Q: The target is the head-tail joining protein from Phyllobacteriaceae: MAKSPLDAMKAQIAKGFKGKLRKGMIRRMVPGTGVDDFGDPVGMVPADFSFEGIRESFDASWAASAGIPSTDVGILVLLGSTAVEPKQGDTVQIEGMWHQVRRVLDIDPAGASMRLQAYEVSAP

The starting binder is a nanobody: EVQLVESGGGLVQAGGSLRLSCAASGSISNFIVMGWYRQAPGKQRVVVASIVSDGSTAYSNSVKGRFTISRDNAKNTVYLQMNSLKPEDTAVYYCWLLLLGSGSYWGQGTQVTVSS

The two are predicted to dock like this:
Amino acid sequence: MAKSPLDAMKAQIAKGFKGKLRKGMIRRMVPGTGVDDFGDPVGMVPADFSFEGIRESFDASWAASAGIPSTDVGILVLLGSTAVEPKQGDTVQIEGMWHQVRRVLDIDPAGASMRLQAYEVSAP
Amino acid sequence: EVQLVESGGGLVQAGGSLRLSCAASGSISNFIVMGWYRQAPGKQRVVVASIVSDGSTAYSNSVKGRFTISRDNAKNTVYLQMNSLKPEDTAVYYCWLLLLGSGSYWGQGTQVTVSS
Repeated sequence: MAKSPLDAMKAQIAKGFKGKLRKGMIRRMVPGTGVDDFGDPVGMVPADFSFEGIRESFDASWAASAGIPSTDVGILVLLGSTAVEPKQGDTVQIEGMWHQVRRVLDIDPAGASMRLQAYEVSAP
Repeated sequence: EVQLVESGGGLVQAGGSLRLSCAASGSISNFIVMGWYRQAPGKQRVVVASIVSDGSTAYSNSVKGRFTISRDNAKNTVYLQMNSLKPEDTAVYYCWLLLLGSGSYWGQGTQVTVSS
């Protein structure tokens, strides 16, 4: 099956990141299923999804113009490396540190990579 | 901040050729991919061609064999050589750049019009 032009661009983007990525984990709280030992519905539980990406400091000049707090970092996510699309509310572990996702900054036009704005938190 | 400036568009007869250029105003030594998209009237912007920092190229099926993407690292410039142009190639052509750590950038676009 011939690939679409977007699939070809996604592959090119992944190739460009080769050798530059670290393994990480996305944690999202999702509704549990079933009931607990007392017969009550299980509430929210963590769901973990691996990903490959990069934790980076923002360029100071750009961050200042964009209103990015100095406590925040960028996290690039290669979307083809994970089962879920990260979003505000998720926590993300990369390079041994956990981060609270504040928002999605951008997704490239091919939908291959996403940049997150996040800040470090204690392990959830 | 990087700015991308396209040039080389214009009006050409079917079967003719054009060479598009996209010059970056700042350093792109950390680029991941550079490429060209195009948007025909009333259509969505679509991928035309791309080049990875390692030199690998890819093309949409509609332009493969007719268009060639290349770059000049010394000038921070990417080119799109367009041969055997068809009326269907009429569109605004946009340069696009993905940088490690800085995200992506678009040029302002350059019009290509191919008359029958």

How does it sit?

A: All structures and outcomes here are computed predictions, not measurements. Numbering is sequential along each chain, without an antibody scheme.

The nanobody covers a target helix. I32 and V33 in CDR1, with W96, L98 and L100 in CDR3, gather around the target's nonpolar M9, I13 and F17. In CDR2, S50 and S56 hydrogen bond to target Q12 and K15, respectively. Binder Y37, W96 and W106 meet target P109.

Q: What do I32L and S104G do?

A: By the model, this mutant is far less likely to bind than the parent, meaning the best design so far. Binder I32 originally rests on target G16 and F17, while S104 grazes target P109. The mutant cannot be placed reliably, so its contacts are unknown.

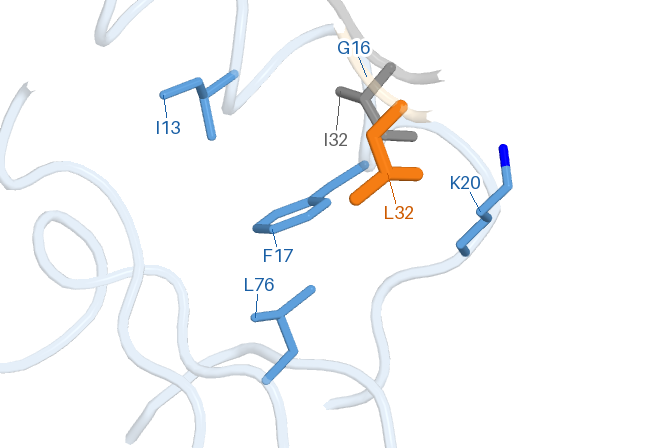
Binder I32L is shown with the old side chain gray, the new one orange, and target residues including G16 and F17 blue. Only one of the repeated predictions is pictured each time, with dashes for its possible hydrogen bonds; the text follows the consensus of the predictions, so the two can differ.

Q: And I32T with L100M?

A: Binding becomes much less likely in the model. Binder T32 still meets target G16 and F17, and M100 keeps target F17 while adding K20. A hydroxyl beside the aromatic ring or methionine's flexibility could be costly, but the effects cannot be separated.

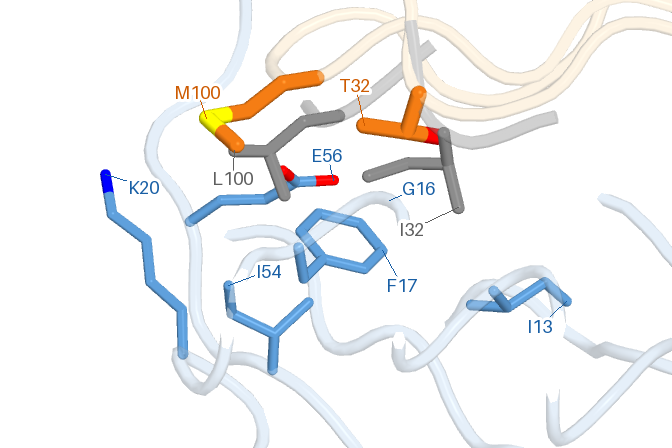
Binder L100M and I32T are shown with target G16, F17 and K20.

Q: How about S56N and L98H?

A: The model makes this mutant far less likely to bind. Binder N56 loses target K15. H98 gives up leucine's contact with target I13, reaching L76 and hydrogen bonding to E56 instead. The nanobody shifts and sheds contacts with target P5 and M9, suggesting a poorer seat on the helix.

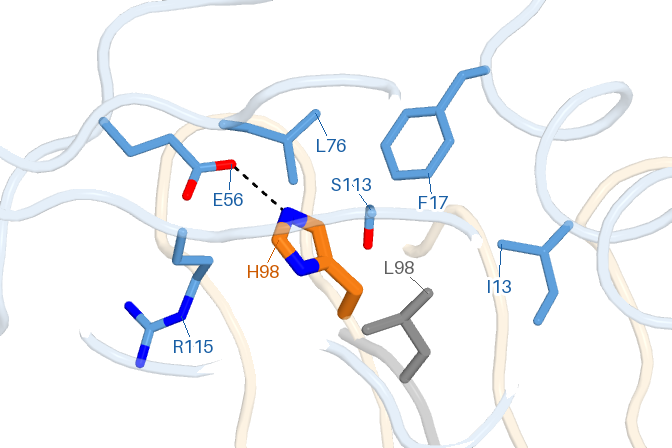
Binder L98H is shown with target I13, F17, E56 and L76.

Q: What if S56N comes with S104V?

A: That mutant is less likely to bind, by the model. Binder N56 stays against target K15 without serine's hydrogen bond, although binder D54 gains a salt bridge to that lysine. V104 settles on target D108 and P109 while binder W96 loses D108, so the added packing may be just a trade.

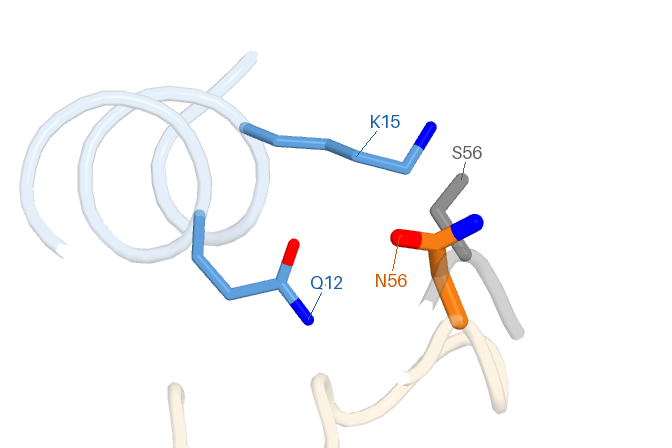
Binder S56N is shown with target Q12 and K15.

Q: What comes of S56T and G103D?

A: Predicted binding is much less likely. Binder T56 loses the hydrogen bond to target K15. Position 103, formerly brushing target R115, now meets W62 and puts a negative charge near target D106. That repulsion, plus binder L98 leaving target F17, may outweigh new hydrogen bonds elsewhere in CDR3.

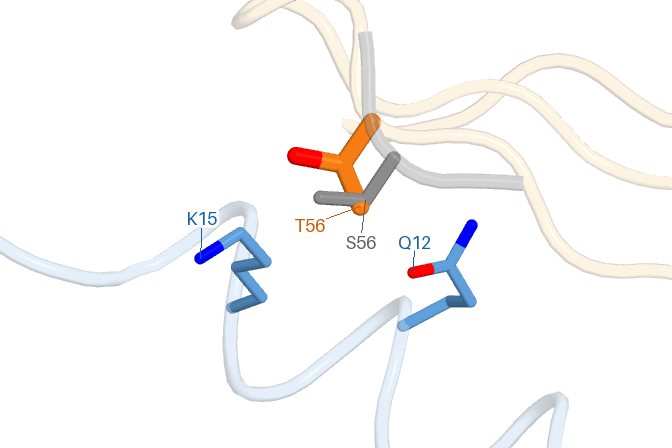
Binder S56T appears beside target Q12 and K15.

Q: And V52F with S102A?

A: The model rates them far less likely to bind and finds no dependable arrangement. In the parent, V52 lies against target Q12 and K15, and S102 hardly reaches target R115. Phenylalanine may be too bulky beside the helix.

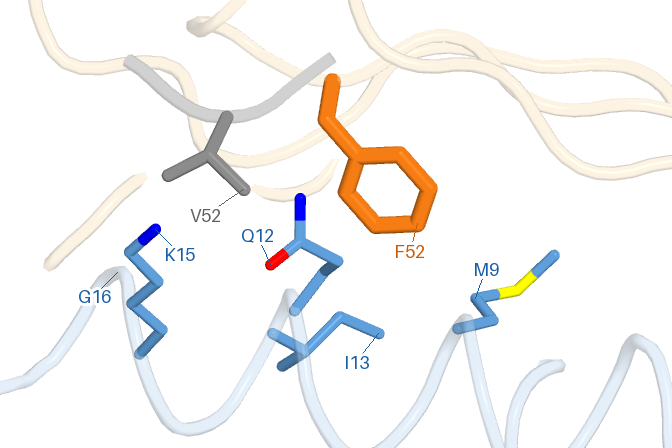
Binder V52F appears with target Q12, K15 and G16.

Q: How do G101T and S102Q fare?

A: This mutant is more likely to bind, by the model, and becomes the parent. Binder G101 offered backbone hydrogen bonds to target E56 and R115; threonine instead lays a side chain against target I54 and E56. Binder Q102 only skims target E56 and R115. The new packing plausibly helps, though neither substitution is tested alone.

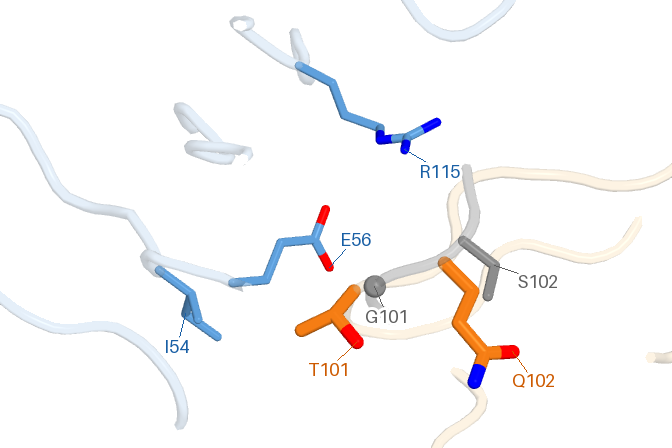
Binder G101T and S102Q appear with target I54, E56 and R115.

Q: From that parent, what about F31W and L100F?

A: Binding is predicted to be far less likely. Binder position 31 loses its faint contact with target K20. At 100, phenylalanine retains target F17 and I54 but exchanges K20 for E56. These modest changes do not explain so large a drop.

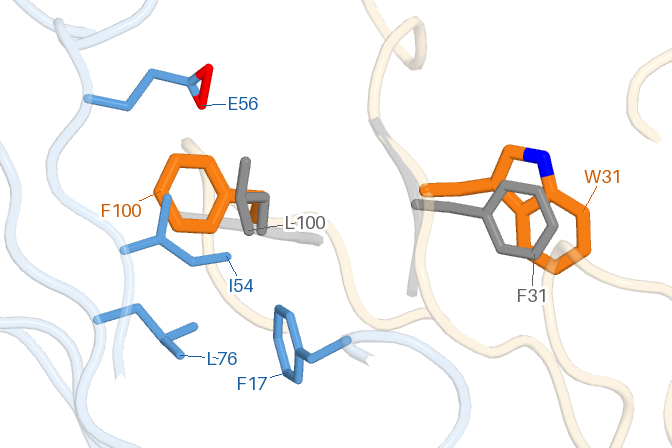
Binder L100F and F31W appear with target F17, I54 and E56, with the old binder laid onto the new pose.

Q: And L100F alongside S56Q?

A: This too is much less likely to bind in the model. Binder Q56 adds a hydrogen bond to target K15 that the current parent lacks, and F100 keeps leucine's target partners, F17, K20 and I54. The contacts offer no explanation, though suspicion falls on the ring shared with the previous mutant.

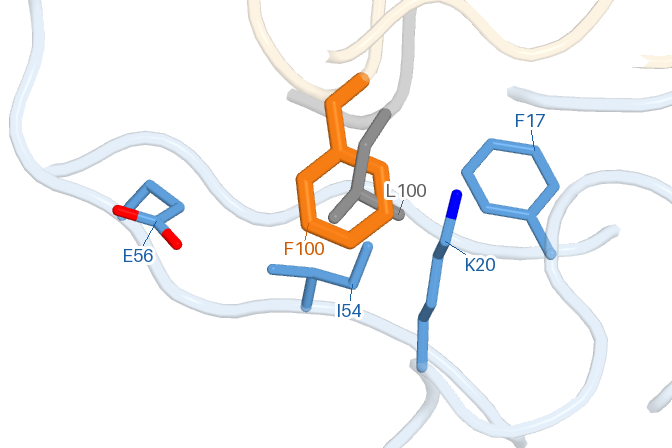
Binder L100F is drawn with target F17, K20 and I54.

Q: What happens with S53W and A58H?

A: The modelled likelihood of binding falls steeply. The parent's S53 just reaches target K20, and its A58 sits against target Q12. Two rings may crowd CDR2, but there is no trustworthy pose to confirm it.

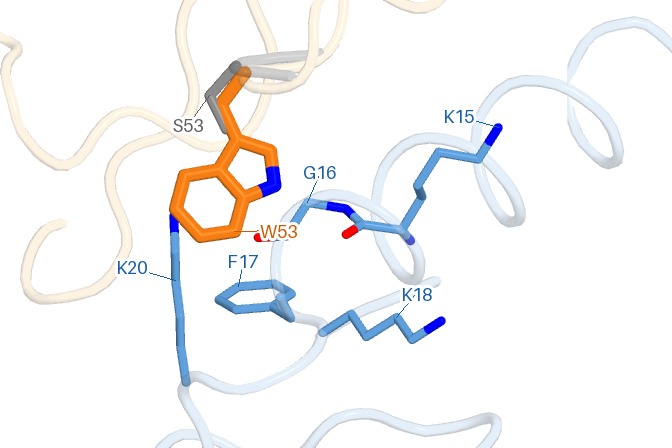
Binder S53W, laid onto the earlier design's pose, is drawn with target K15, G16 and K20.

Q: And with T101S and S104W?

A: The mutant is far less likely to bind, the model says. Binder S101 hydrogen bonds to target E56 and R115 but loses I54. W104 spreads over target M9, I13, D108 and P109, while binder W96 loses I13. The new tryptophan may compete for an already occupied surface.

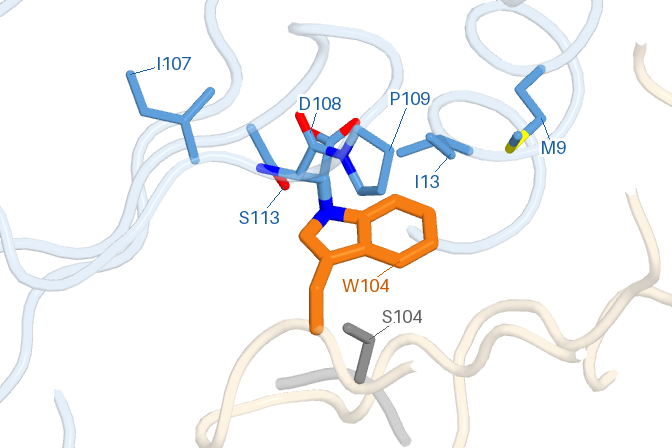
Binder S104W is drawn with target M9, I13, D108 and P109.

Q: What about V33Y plus S56A?

A: By the model, binding is much less likely, and the placement is uncertain. The parent's V33 rests on target I13, where tyrosine may not fit. Alanine also removes the hydroxyl from binder S56, which lies beside target K15.

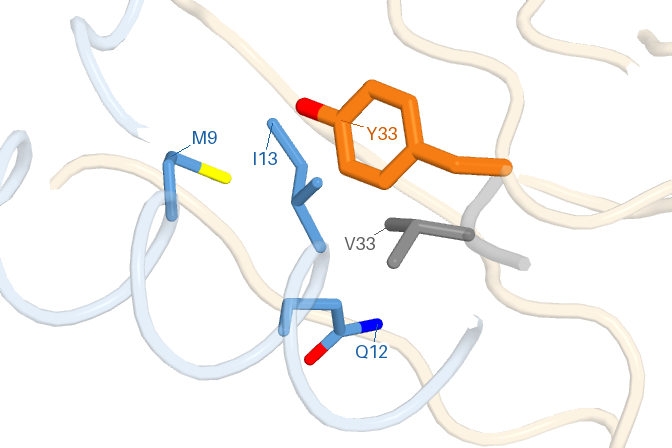
Binder V33Y is drawn with target M9, Q12 and I13.

Q: How do A58G and T101S compare?

A: They leave the nanobody less likely to bind in the model. Binder G58 retains little of alanine's contact with target Q12, and S101 only brushes target E56, where threonine met both I54 and E56. Each substitution removes a methyl group, probably taking useful packing with it.

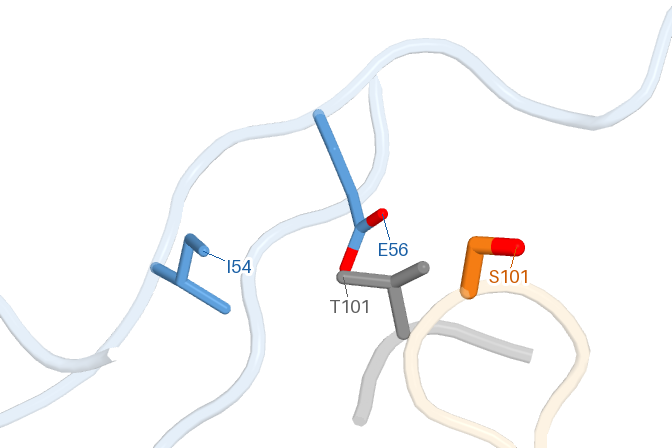
Binder T101S is shown beside target I54 and E56.

Q: What do S56T and G103D do on this parent?

A: Again the model finds binding far less likely. Binder T56 keeps serine's contacts, and D103 now turns a glancing contact with target R115 into a salt bridge. Binder D54 and Q102 gain contacts too, while T101 loses target E56. The contacts do not readily account for the result.

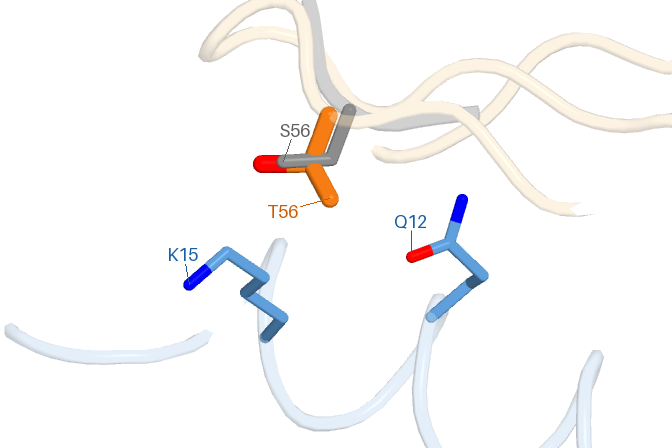
Binder S56T is drawn with target Q12 and K15.

Q: And A58L with S104H?

A: Binding is more likely by the model, so both are carried into a new parent. Where alanine met only target Q12, binder L58 spans A8, M9 and Q12. H104 lies against target D106 and P109, and binder D54 gains a salt bridge to target K15. The wider coverage may outweigh two losses: binder Y37's contact with target M9, and S56's backbone hydrogen bond to target Q12. Neither substitution can take sole credit.

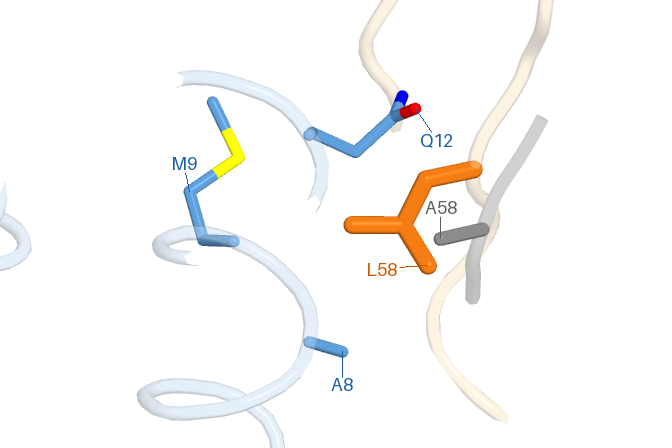
Binder A58L is shown with target A8, M9 and Q12.

Q: What follows from T57Y and L100Y?

A: The prediction is a mutant much less likely to bind. Binder position 57 stays marginal to target Q12. Y100 extends beyond target F17 to I54 and K20, hydrogen bonding to the lysine's backbone. However, binder T101 loses the parent's hydrogen bond to target E56, and S56 leaves target K15, so the added bulk may unsettle other contacts.

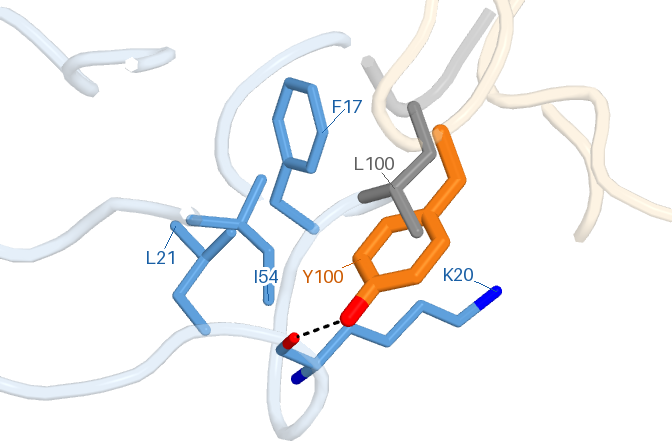
Binder L100Y appears with target F17, K20 and I54.

Q: How about I32L and T101N?

A: Far less likely to bind, according to the model. Binder L32 keeps target G16 and F17 and adds K20, but N101 loses threonine's packing and hydrogen bond with target E56. Binder D54's salt bridge to target K15 also disappears. Those losses may outweigh the extra packing.

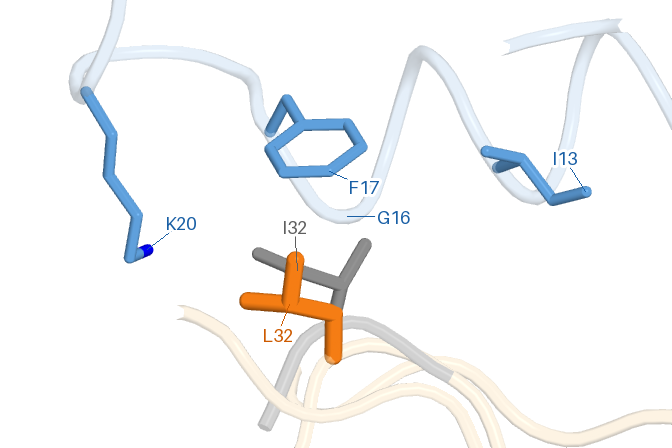
Binder I32L appears with target G16, F17 and K20.

Q: And W96R with G103Q?

A: The model gives a much lower likelihood of binding and no reliable pose. The parent's W96 covers target M9, I13 and P109, while G103 only skirts target D106 and R115. Arginine would put a charge on a nonpolar patch, a plausible cause.

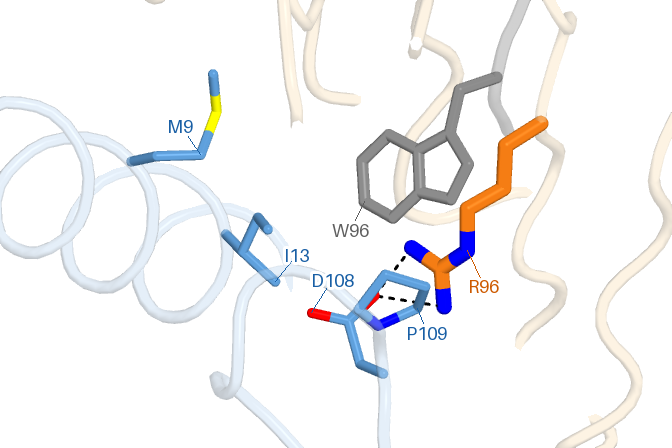
Binder W96R is shown with target M9, I13 and P109.

Q: What do S50I and L98Y give?

A: A mutant far less likely to bind, by the model, with its position unresolved. Isoleucine cannot supply binder S50's side-chain hydrogen bond to target Q12, and tyrosine may overfill L98's place against target I13 and F17.

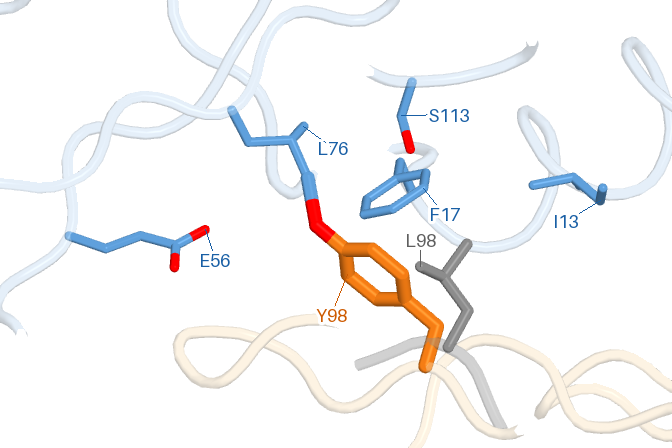
Binder L98Y is drawn with target I13, F17 and L76.

Q: Which design is best overall?

A: The one carrying A58L, G101T, S102Q and S104H: EVQLVESGGGLVQAGGSLRLSCAASGSISNFIVMGWYRQAPGKQRVVVASIVSDGSTLYSNSVKGRFTISRDNAKNTVYLQMNSLKPEDTAVYYCWLLLLTQGHYWGQGTQVTVSS

By the model, it is far more likely to bind than the start, and its interface is confidently predicted.

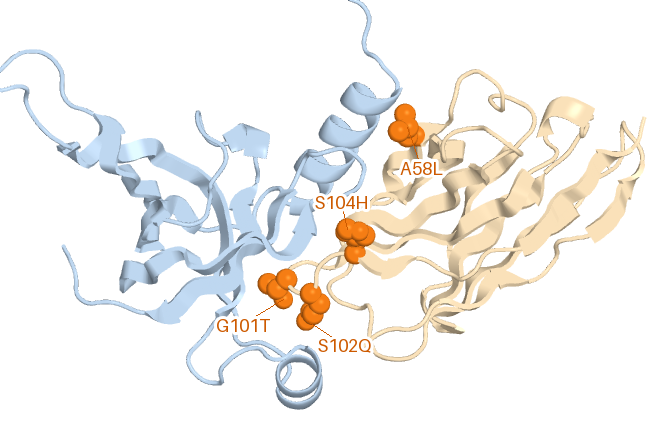
The whole final complex shows the target pale blue, the binder pale orange, and the side chains that differ from the start as orange spheres.

Q: What does this target want from a binder?

A: The predictions favor nonpolar cover for target M9, I13 and F17, supplied by binder I32, V33, W96, L98 and L100, with Y37 and W106 against target P109. Polar CDR2 residues border this core: S50 bonds to target Q12, S53 to target K20, and D54 and S56 to target K15.

At the edges, they favor moderate growth: leucine at 58 along the helix, threonine at 101 against target E56, and histidine at 104 beside target D106 and P109. Binder Q102 comes along with little contact.

They disfavor mutants with new rings at binder positions 33, 52, 98 or 100, charge at 96 or 103, tryptophan at 104, or replacements for I32 or S56. Because substitutions come in pairs, these preferences are inferences. Extra contacts alone do not ensure a better prediction, and both gains leave the nonpolar core residues unchanged.